Student: The target is an SCP-like protein: MVQLVNQEREKAGLQPLSISRSAEAAALIRSKEIENSFSHTRPNGSSFSTALKEQGVSYRSSGENIAWGQKTPEQVMQGWMNSPGHRANILNANFTAIGVGYYRNAAGVNYWTQLFIG

The starting antibody Fv, numbered sequentially along each chain, is: VH: EVQLVESGGGLVQPGGSLKLSCAASGFTFSNYGMNWVRQAPGKGLEWVARIDGKDLDYDTYYADSVKDRFTISRDDSKNTAYLQMNNLKTEDTAVYYCARTGVSKYFSIDYWGQGTLVTVSS VL: QTVVTQEPSLTVSPGGTVTLTCGSSTGAVASGRYPNWVQQKPGQAPRGLIGSTDKRLSGTPARFSGSLLGGKAALTLSGVQPEDEAEYYCLLITQDSHVFGGGTKLTVL

Tutor: All structures and binding outcomes here are computed predictions, not measurements.

Student: The first candidate is VH Y106H with VL I93Y/T94R. VH Y106 grazes target N36, while VL I93 rests on target W68 and VL T94 brushes it. True or false: it binds less well than the start, our baseline.

Tutor: True, predicted binding is weaker. No reliable pose emerges, and the mutations' effects cannot be separated.

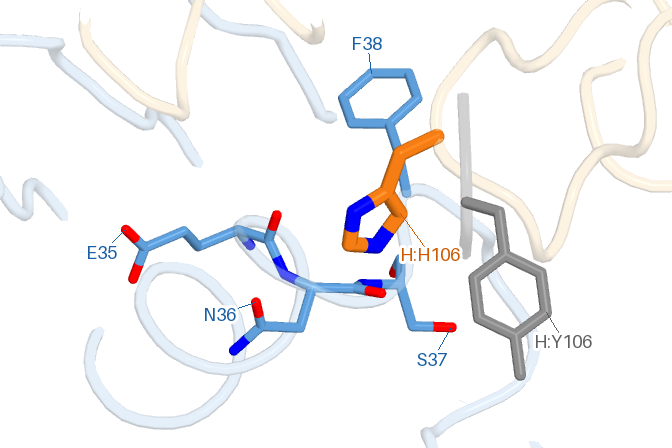
VH Y106H near target N36 and F38, with the old side chain gray, the new one orange and target residues blue. In every panel, a dashed line is a polar contact in that particular model; the description keeps to bonds found in a majority of the models.

Student: VH L56 lies against target F38. Does VH L56F tend to improve or spoil binding?

Tutor: It tends to spoil predicted binding. With no dependable pose, I can only suggest that the ring is too bulky here.

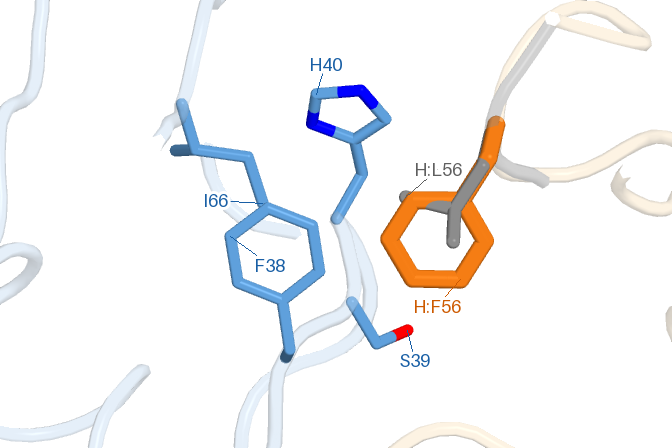
VH L56F near target F38, S39 and H40.

Student: VH D55 hydrogen-bonds to target S39 and the H40 backbone. VH D57 skims target H40 and G85, and VL T94 skims target W68. Does VH D55L/D57S with VL T94A make a better binder?

Tutor: No, it is predicted to be worse. Lost polar contacts may matter, but there is no trustworthy pose to show it.

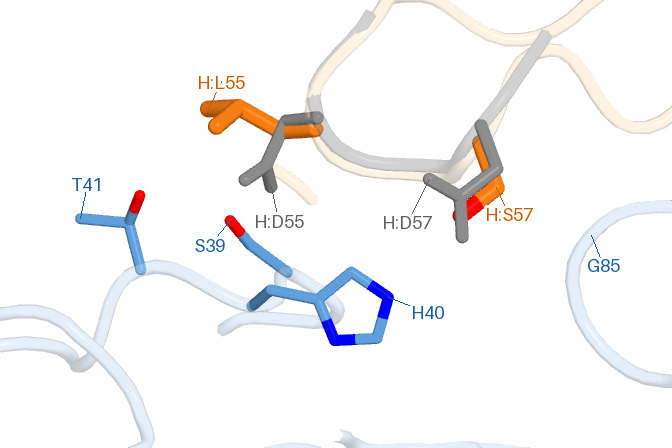
VH D55L/D57S near target S39, H40 and G85.

Student: VL Q95 contacts target A67 and W68, hydrogen-bonding to the latter's backbone. Would swapping the baseline for VL Q95S improve our hit?

Tutor: Yes, a large predicted improvement, and it becomes the baseline. Serine keeps those contacts and adds packing on target F38, a backbone-to-backbone hydrogen bond with W68 and a hydrogen bond to Q70. The shorter side chain probably lets CDR-L3 settle closer.

The pose shifts too. VH D57, D59 and T60 gain contacts with target H40, H86 and S83 respectively, while VH D55, VH D59 and VL Y34 lose hydrogen bonds to target H40, S83 and E35.

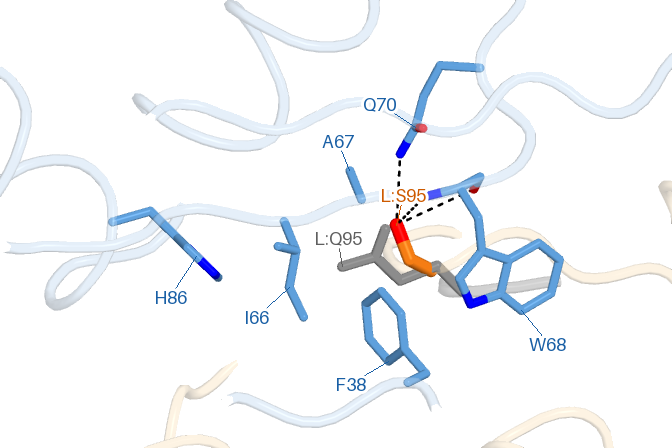
VL Q95S near target F38, A67, W68 and Q70.

Student: VL D96 touches and hydrogen-bonds to target Q70. True or false: VL D96M binds less well than the baseline.

Tutor: False; it is predicted to bind better, and is carried forward. Methionine nestles against target V76, G79 and W80. Covering this nonpolar helical patch likely outweighs the lost hydrogen bond.

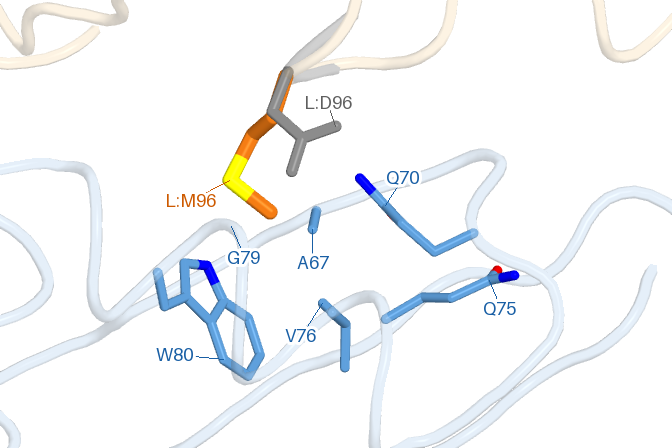
VL D96M near target Q70, V76, G79 and W80.

Student: VH F107 sits against target F38 and W68. Does VH F107S help or harm binding?

Tutor: It harms predicted binding. Serine only brushes target W68, so the phenyl ring probably supplies useful packing against both aromatics.

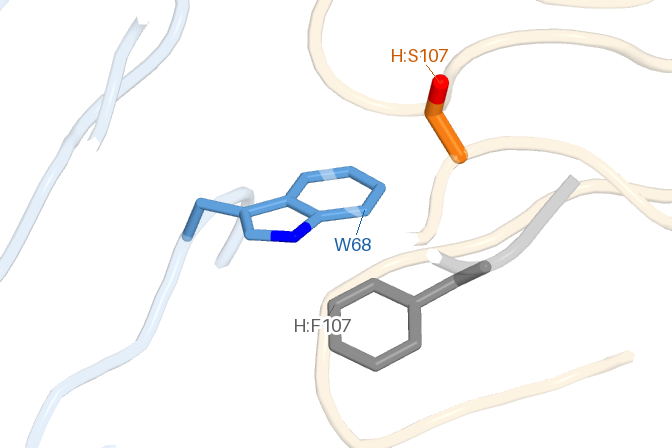
VH F107S beside target W68.

Student: VL Y34 also leans on target W68. Does VL Y34R make a better binder?

Tutor: No, the prediction is about the same, so the baseline stays. Arginine still meets target W68, its flat charged group perhaps standing in for the ring.

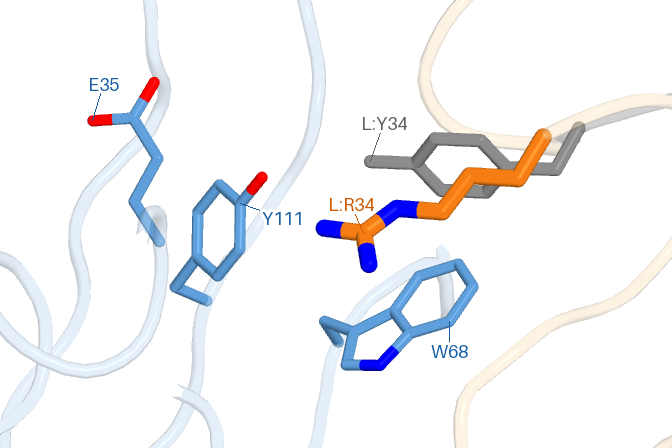
VL Y34R near target E35, W68 and Y111.

Student: VH D55 now only grazes target S39 and H40. VH F107 covers target F38 and W68, and VL Y34 meets the latter. Would switching to VH D55S/F107G with VL Y34V improve our hit?

Tutor: No, a large predicted setback, with no reliable pose. Losing the VH F107 ring is a plausible contributor, given the serine result, but this candidate does not isolate it.

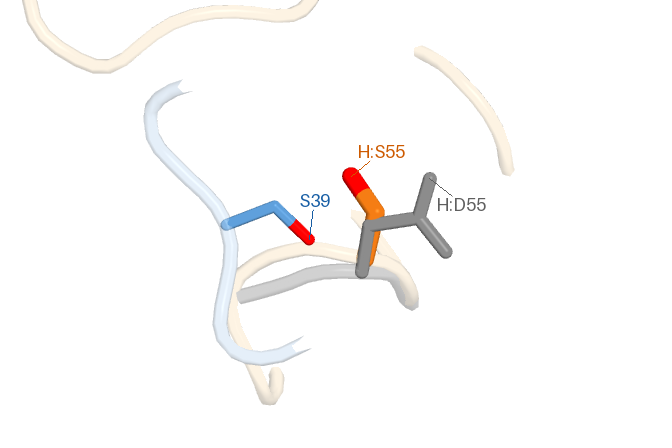
VH D55S beside target S39.

Student: VH D59 touches and hydrogen-bonds to target H86, VL S31 skims target A107, and VL T94 rests on target G69. True or false: VH D59A with VL S31D/T94Q binds less well than the baseline.

Tutor: True, predicted binding is far weaker, and the antibody cannot be placed confidently. Removing the bond to target H86 may contribute, though either VL mutation could too.

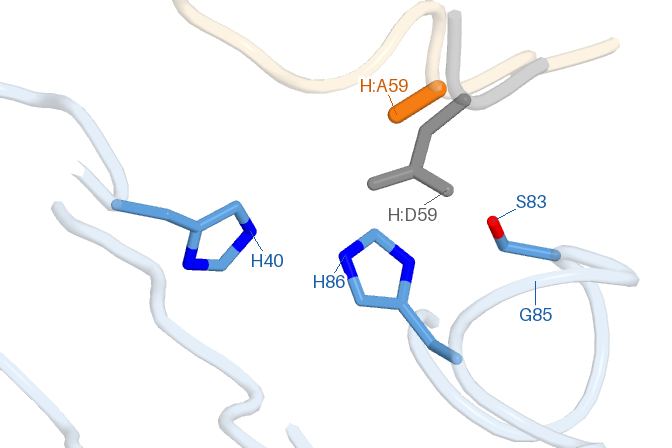
VH D59A near target H40, S83 and H86.

Student: VH D57 lightly contacts target H40, while VL Y34 and T94 rest on target W68 and G69 respectively. Does VH D57N with VL Y34V/T94N tend to improve or spoil binding?

Tutor: It tends to improve predicted binding, giving a new baseline. VH N57 packs against target H40, and VL V34 retains target W68. VL N94 contacts target W68 and G69 and hydrogen-bonds to Q70, while VH K105 gains a hydrogen bond to target N36. The added bonds may help, but no single mutation can take the credit.

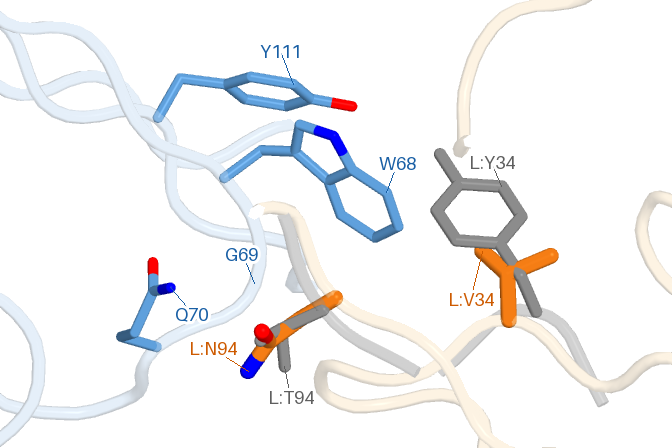
VL Y34V/T94N near target W68, G69 and Q70.

Student: With VH N57 against target H40, does the reversal, VH N57D, make a better binder?

Tutor: No, predicted binding hardly differs, and asparagine stays. Aspartate also packs against target H40, suggesting that the previous gain comes mainly from one or both VL mutations.

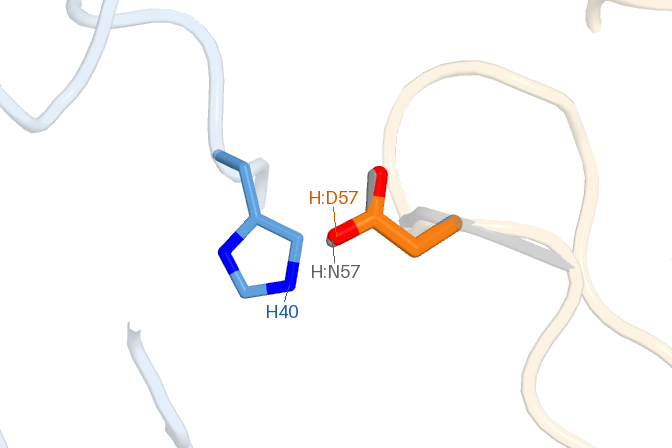
VH N57D beside target H40.

Student: VL G32 just reaches target W68 and G69. Would swapping the baseline for VL G32S improve our hit?

Tutor: No, a predicted setback. Serine meets target V109 and VL N94 gains packing on target Q70, so the contacts do not explain the loss. Perhaps glycine permits a loop shape that serine strains.

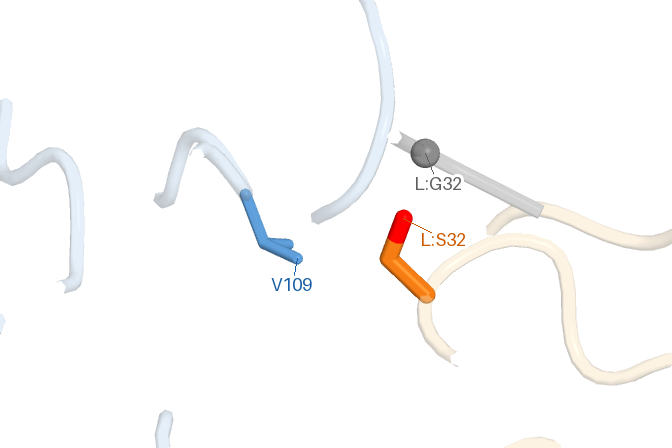
VL G32S beside target V109.

Student: VH D55 shares a backbone-to-backbone hydrogen bond with target H40. True or false: VH D55L binds less well than the baseline.

Tutor: False; it is expected to bind about as well, and the baseline stands. That bond survives, and leucine's backbone adds one to target S39. VH Y106 gains contacts with target N105 and V109, while VH K105 loses its bond to target N36. Bonding through the backbone probably makes this position tolerant.

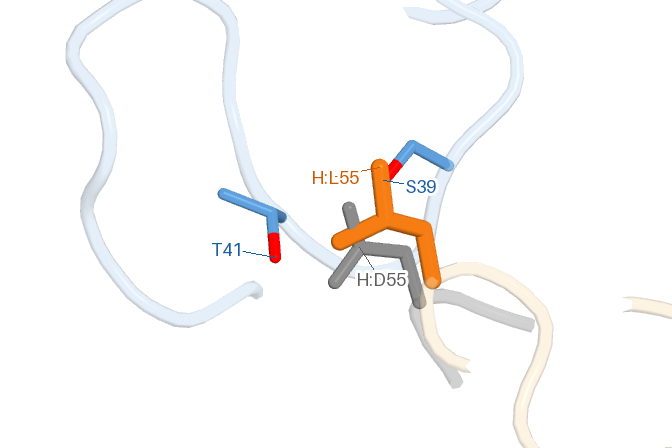
VH D55L near target S39 and T41.

Student: The backbone of VL T26 hydrogen-bonds to target K71. Does VL T26Y improve or spoil binding?

Tutor: It seems to do neither in the predictions, so threonine stays. Tyrosine lies against target K71 and Q75 and hydrogen-bonds to Q75, perhaps merely offsetting the original bond.

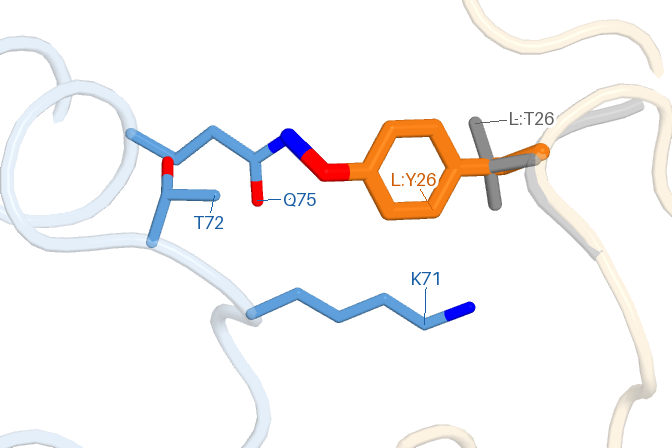
VL T26Y near target K71, T72 and Q75.

Student: Which design is best overall?

Tutor: VH D57N with VL Y34V/T94N/Q95S/D96M, which has a confidently modelled interface and is predicted to bind far better than the start: VH: EVQLVESGGGLVQPGGSLKLSCAASGFTFSNYGMNWVRQAPGKGLEWVARIDGKDLNYDTYYADSVKDRFTISRDDSKNTAYLQMNNLKTEDTAVYYCARTGVSKYFSIDYWGQGTLVTVSS VL: QTVVTQEPSLTVSPGGTVTLTCGSSTGAVASGRVPNWVQQKPGQAPRGLIGSTDKRLSGTPARFSGSLLGGKAALTLSGVQPEDEAEYYCLLINSMSHVFGGGTKLTVL

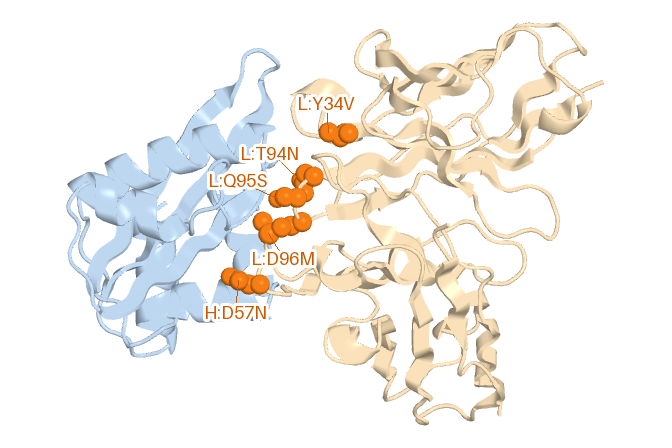
The final complex, with the target pale blue, the binder pale orange and side chains that differ from the start as orange spheres.

Student: What does this target want from a binder?

Tutor: The predictions favor a CDR-L3 fitted closely along target A67 to Q70, with small, polar serine at VL 95 and nonpolar methionine at VL 96 reaching target V76 and W80. Asparagine at VL 94 may help by bonding to target Q70. They also favor hydrophobic cover for target F38 and W68, supplied by aromatic VH F107 alongside VH L56 and VL I93.

VH 55, VH 57, VL 26 and VL 34 appear to tolerate some change. Avoid stripping the ring from VH 107, putting phenylalanine at VH 56 or giving VL G32 a side chain. Less certainly, preserve the hydrogen bond from VH D59 to target H86.